Scientist: The target is an AsnC family protein from Nocardiopsis: MSAMTERLDELADVARLRREVDVIERDRITAAREAGASWDRIAQTLGIRTRQGAQQRHTALIKATTPEDE

The starting minibinder is: SEEEEEEEEADEEIRRIIKKLKKFIDKLRKKAKGSDRDGERVKIIRAIIKALKRIAKNDKNFANVVKDIRKLLELIEKFAKMLLREEEDED

Colleague: All structures and binding effects here are predicted, not measured.

Scientist: I'm curious: does the binder swap I76->F hold the target more firmly than our starting baseline?

Colleague: No, far less firmly, by prediction. I76, on binder helix 3, only grazes target V14. Phenylalanine may be too bulky there, but the mutant has no reliable pose to inspect.

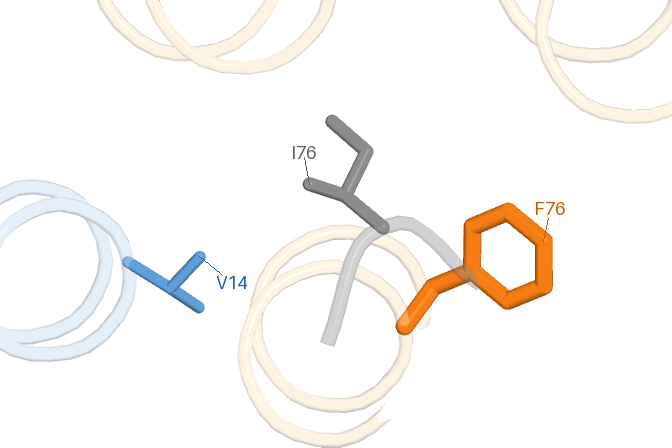
I76->F overlaid on the baseline pose near target V14, with the old side chain gray, the new orange and target residues blue. The close-ups each come from a single predicted structure, whose polar contacts are dashed; the discussion ignores those that don't recur across predictions.

Scientist: Verdict on A80->I?

Colleague: Predicted beneficial, so it becomes the baseline. Alanine on helix 3 touches target L11, while isoleucine also reaches R7 and E10. That wider packing apparently outweighs some contacts lost along binder helix 1.

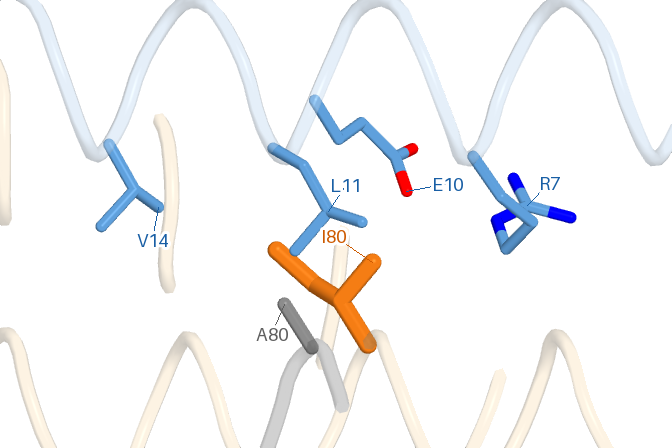
A80->I beside target R7, E10, L11 and V14.

Scientist: I need a binder at least as good as the baseline. Does L84->S clear that bar?

Colleague: Yes, it is predicted to match, so the baseline stays. Leucine, late in helix 3, rests against target M4 and R7. Serine keeps only R7, suggesting the M4 contact is dispensable.

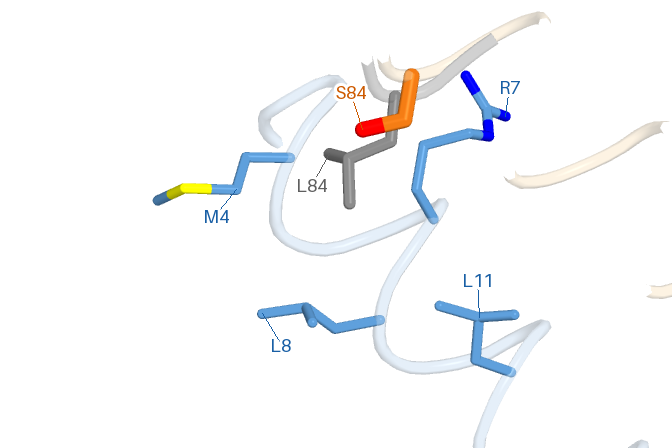
L84->S beside target M4, R7, L8 and L11.

Scientist: And L84->M: tighter, looser or the same?

Colleague: About the same in the model, and leucine stays. Flexible methionine adds target L11 to M4 and R7, with no evident benefit.

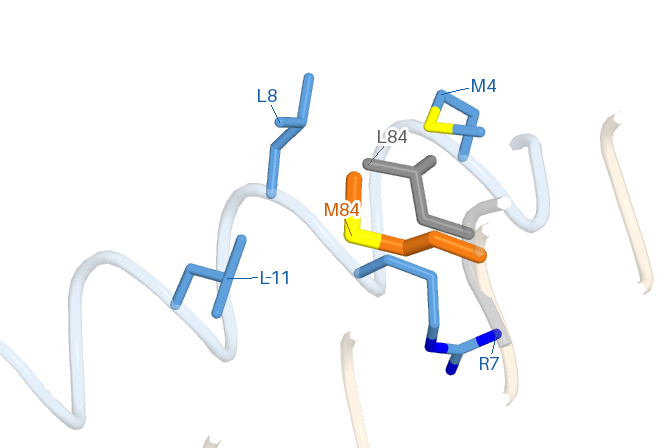
L84->M beside target M4, R7, L8 and L11.

Scientist: Predict how E3->D/R70->D/I80->L/L83->A affects complex formation.

Colleague: It is predicted to be disfavoured. Binder R70, on helix 3, forms salt bridges with target D22 and E25, whereas aspartate puts like charge beside D22. Binder L80 loses target R7, A83 only skims it, and D3 has no lasting contact. Charge reversal is a plausible cause, though not isolated.

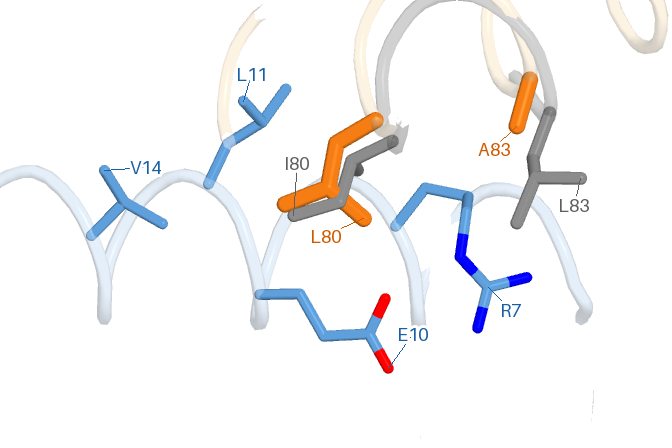
I80->L/L83->A beside target R7, E10, L11 and V14.

Scientist: Does K20->R/F24->L/L83->Y/L84->E hold the target more firmly?

Colleague: No, less firmly, by prediction. On helix 1, arginine keeps the bridge to target E20 but sits near positive R16, while leucine gives up target E10 and V14. Tyrosine hardly reaches target R7, and glutamate loses M4. Any of these could contribute.

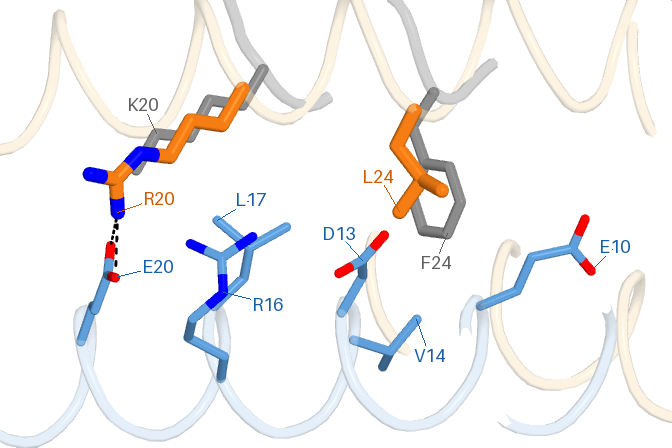
K20->R/F24->L beside target E10, D13, V14, R16, L17 and E20.

Scientist: Verdict on F24->N?

Colleague: Predicted neutral, so phenylalanine stays. Its ring lies across target E10, D13 and V14. Asparagine instead hydrogen-bonds to D13, which may make up for the lost packing.

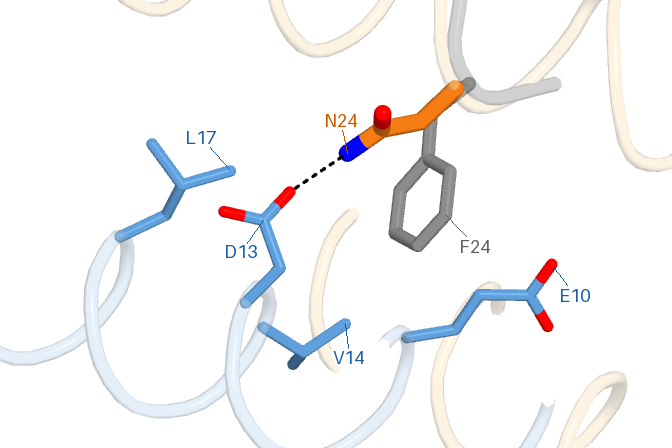
F24->N beside target E10, D13, V14 and L17.

Scientist: Does I17->N at least match the baseline?

Colleague: No, it is predicted to fall short. Isoleucine on helix 1 sits against target E20 and V21, which asparagine merely brushes. A polar amide probably covers that surface less well than a branched hydrocarbon.

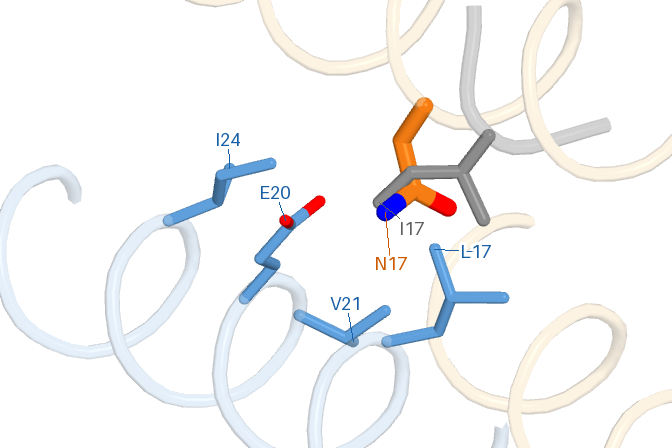
I17->N beside target L17, E20, V21 and I24.

Scientist: F62->E: tighter, looser or the same?

Colleague: Looser, as modelled. Phenylalanine on helix 3 covers target I24, E25 and R28. Glutamate engages only R28, gaining a salt bridge and a backbone hydrogen bond, while binder E7 and A63 lose their packing. Broad coverage seems worth more here than a charge pair.

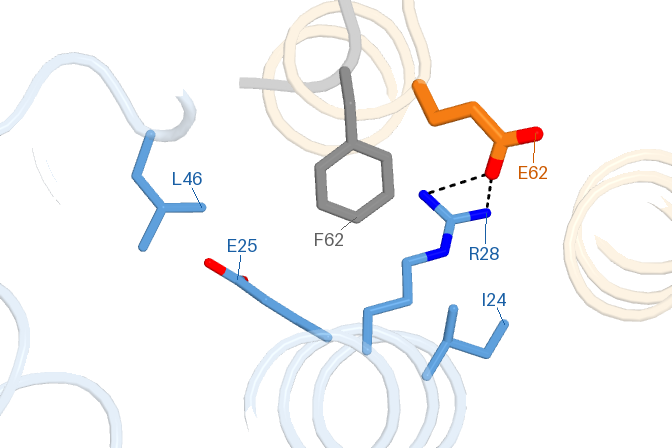
F62->E beside target I24, E25, R28 and L46.

Scientist: What should N61->E do to complex formation?

Colleague: It is predicted to be strongly disfavoured. N61, in a binder loop, has no persistent target contact, and the mutant cannot be placed with confidence. The contacts don't explain this one.

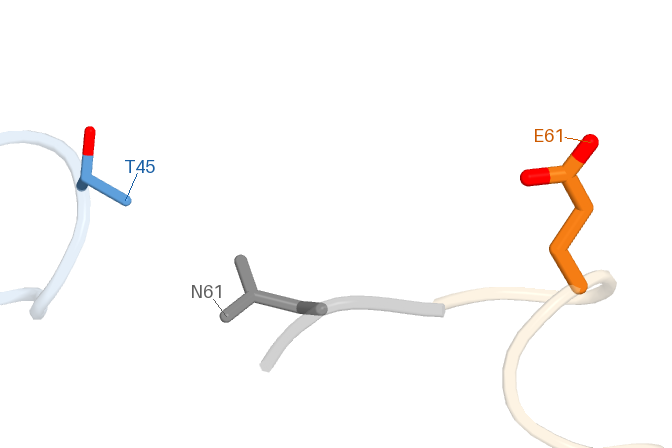
N61->E overlaid on the baseline pose near target T45.

Scientist: I wonder whether E6->A/F62->Y/V66->L/L84->I grips the target more firmly.

Colleague: Yes, more firmly in the model, and this mutant becomes the baseline. On helix 3, valine scarcely reaches target V21 and E25, but the longer leucine settles against both and I24. Tyrosine keeps target R28 and trades I24 and E25 for T45. Isoleucine retains target M4 and R7, while alanine gives up packing against D27 and A31. Binder A10 also gains target R28. Better filling around position 66 may help, but no swap can take sole credit.

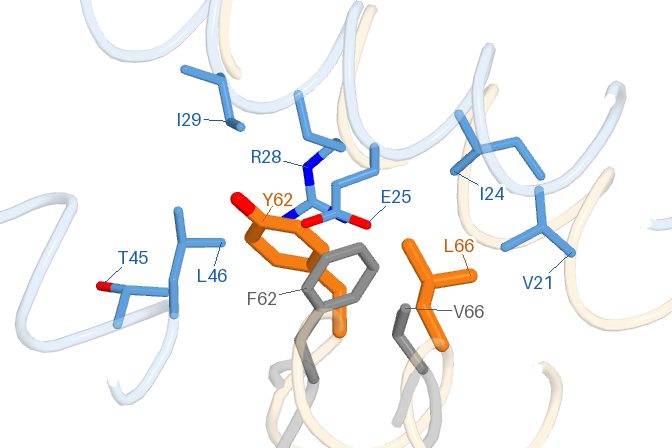
F62->Y/V66->L beside target V21, I24, E25, R28 and T45.

Scientist: Verdict on F24->M/K31->A/R70->Y/I76->A?

Colleague: Predicted detrimental. Removing K31 from binder helix 1 erases salt bridges to target E6 and E10, and tyrosine replaces those to D22 and E25 with hydrogen bonds. Methionine loses target E10, while binder position 76 remains marginal. Lost charge pairing is a likely contributor.

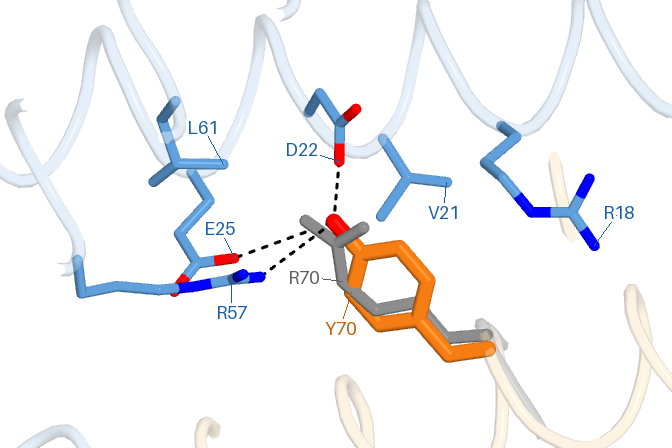
R70->Y, one of this mutant's swaps, beside target V21, D22, E25 and R57.

Scientist: Is R70->Y alone at least as good as the baseline?

Colleague: No, its predicted binding falls short. Tyrosine keeps target V21 and hydrogen-bonds to D22, E25 and R57, removing a like charge near R57 too. Even so, the target's acidic pair apparently prefers a positive partner.

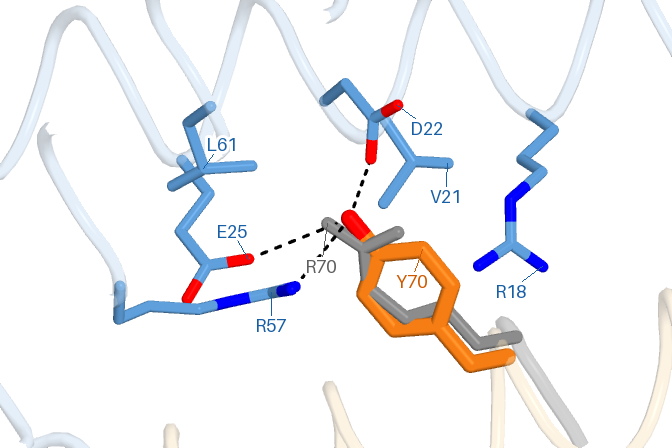
R70->Y alone beside target V21, D22, E25 and R57.

Scientist: L28->Y/N61->Q/R70->M/I80->Y: tighter, looser or the same?

Colleague: Far looser by prediction, with no dependable pose. Binder L28 and N61 have little target contact to lose. Methionine cannot form arginine's salt bridges, and tyrosine may crowd the site of binder I80, but both explanations are inferences.

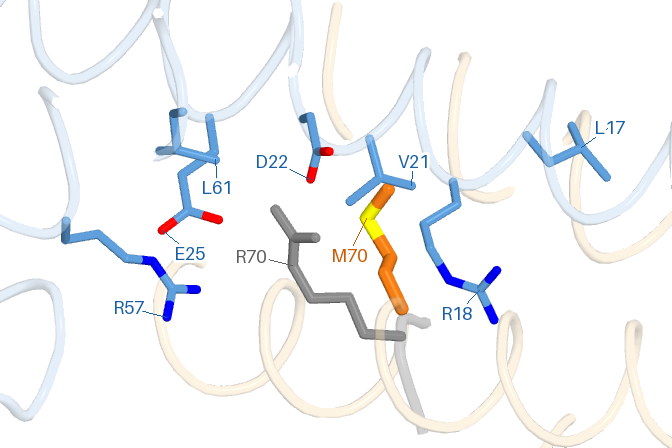
R70->M overlaid on the baseline pose near target V21, D22, E25 and R57.

Scientist: Predict the effect of L73->M/E77->I/I84->T/E87->S on complex formation.

Colleague: It is expected to be disfavoured. Along helix 3, binder E77 and E87 lose their bridges to target R18 and R7 respectively, and threonine retreats from target M4 and R7. Methionine adds target V21 and isoleucine adds V14, but that nonpolar packing seemingly cannot repay the losses.

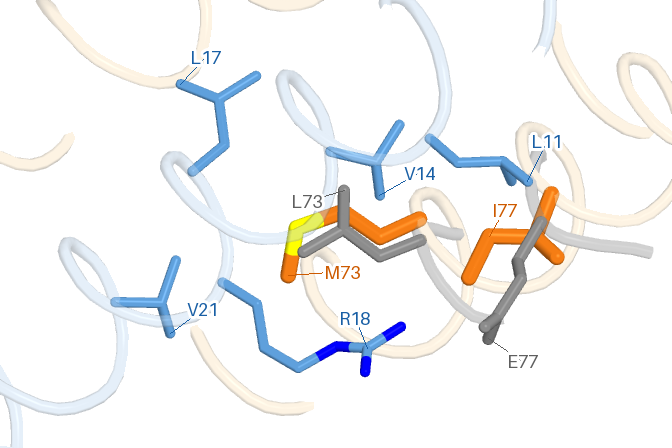
L73->M/E77->I beside target L11, V14, L17, R18 and V21.

Scientist: Would I76->V leave the target more firmly bound?

Colleague: No, about as firmly in the model, so isoleucine stays. Both side chains just graze target V14, so trimming one carbon presumably changes little.

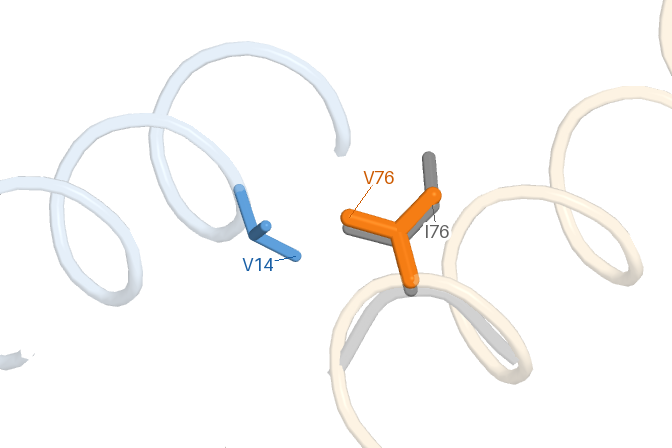
I76->V beside target V14.

Scientist: Verdict on A6->E/K20->E/L21->F/L66->V?

Colleague: Strongly detrimental, as computed. Binder position 20 switches its salt bridge from target E20 to R16, phenylalanine gains packing on target L17, and binder E6 finds no steady partner. Valine pulls back from target V21, I24 and E25, while helix 1 loses packing against target I24 and R28. Uncovering that patch may outweigh the gains.

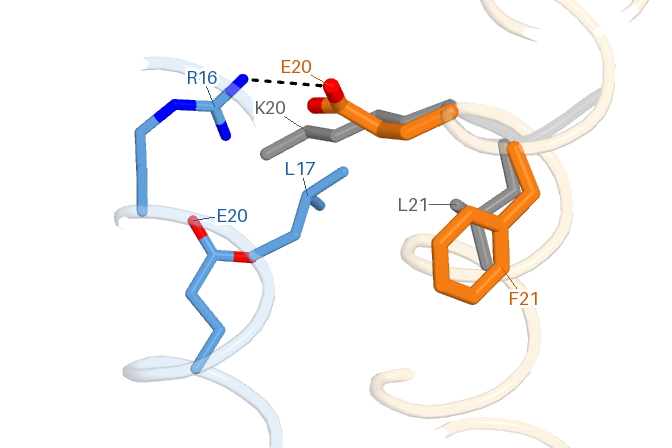
K20->E/L21->F beside target R16, L17 and E20.

Scientist: Does A63->Y/L66->V/L73->M/I80->N clear the baseline's bar?

Colleague: No, it is predicted to fall far short. Tyrosine adds target R28, and methionine trades target V14 for V21. But valine again surrenders leucine's packing, and asparagine exchanges packing across target R7, E10 and L11 for a hydrogen bond to E10's backbone. Those two nonpolar losses are plausible causes.

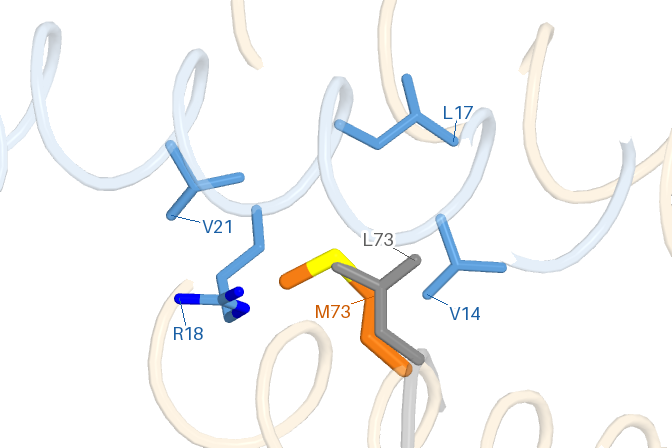
L73->M beside target V14, L17, R18 and V21.

Scientist: A10->Q/K31->M/Y62->D/L66->I: tighter, looser or the same?

Colleague: Looser, by prediction. Methionine drops the bridges to target E6 and E10, although binder K27 picks up the latter. Aspartate pairs with target R28 but loses T45, glutamine only brushes R28, and isoleucine keeps just E25, perhaps because it branches nearer the backbone than leucine. The cost could be shared.

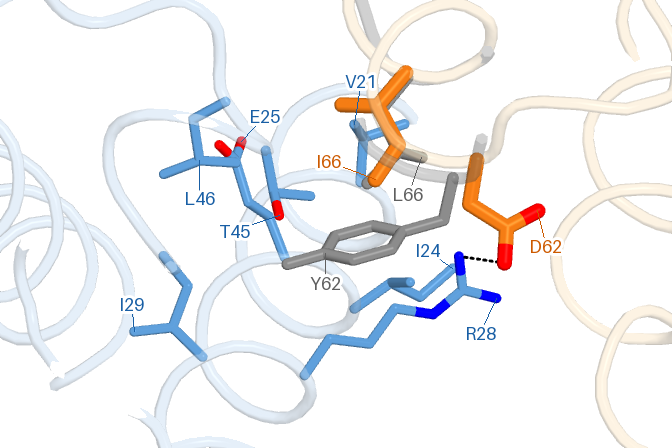
Y62->D/L66->I beside target V21, I24, E25, R28 and T45.

Scientist: Which design comes out best overall?

Colleague: The one carrying E6->A/F62->Y/V66->L/A80->I/L84->I, which has a confidently modelled interface and is predicted to bind better than the start: SEEEEAEEEADEEIRRIIKKLKKFIDKLRKKAKGSDRDGERVKIIRAIIKALKRIAKNDKNYANVLKDIRKLLELIEKFIKMLIREEEDED

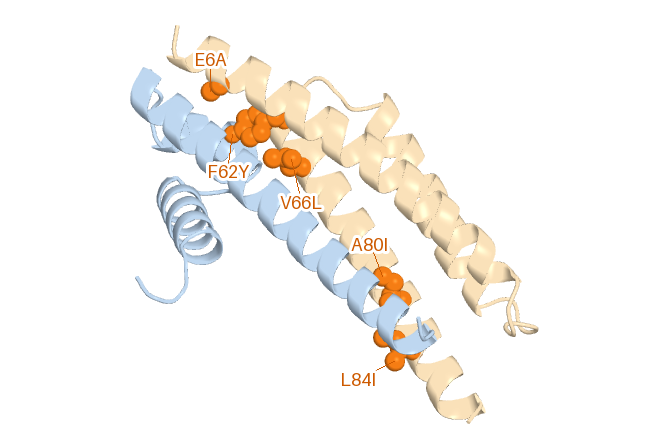
The final complex, with the target pale blue, the binder pale orange and side chains that differ from the start as orange spheres.

Scientist: So what does this target want from a binder?

Colleague: The predictions favour nonpolar packing from two binder helices: I80 against target R7, E10 and L11, I17 near target E20, and probably L66 against target V21, I24 and E25. They also favour an aromatic at binder position 62 beside target R28, and arginine at 70 facing target D22 and E25. The salt bridges from binder K31, E77 and E87 look worth keeping, though that evidence comes only from combined swaps.

Binder position 84 tolerates serine or methionine, 24 asparagine, and 76 valine. The predictions argue against phenylalanine at 76, acidic side chains at 61 or 62, asparagine at 17, and giving up the positive charge at 70.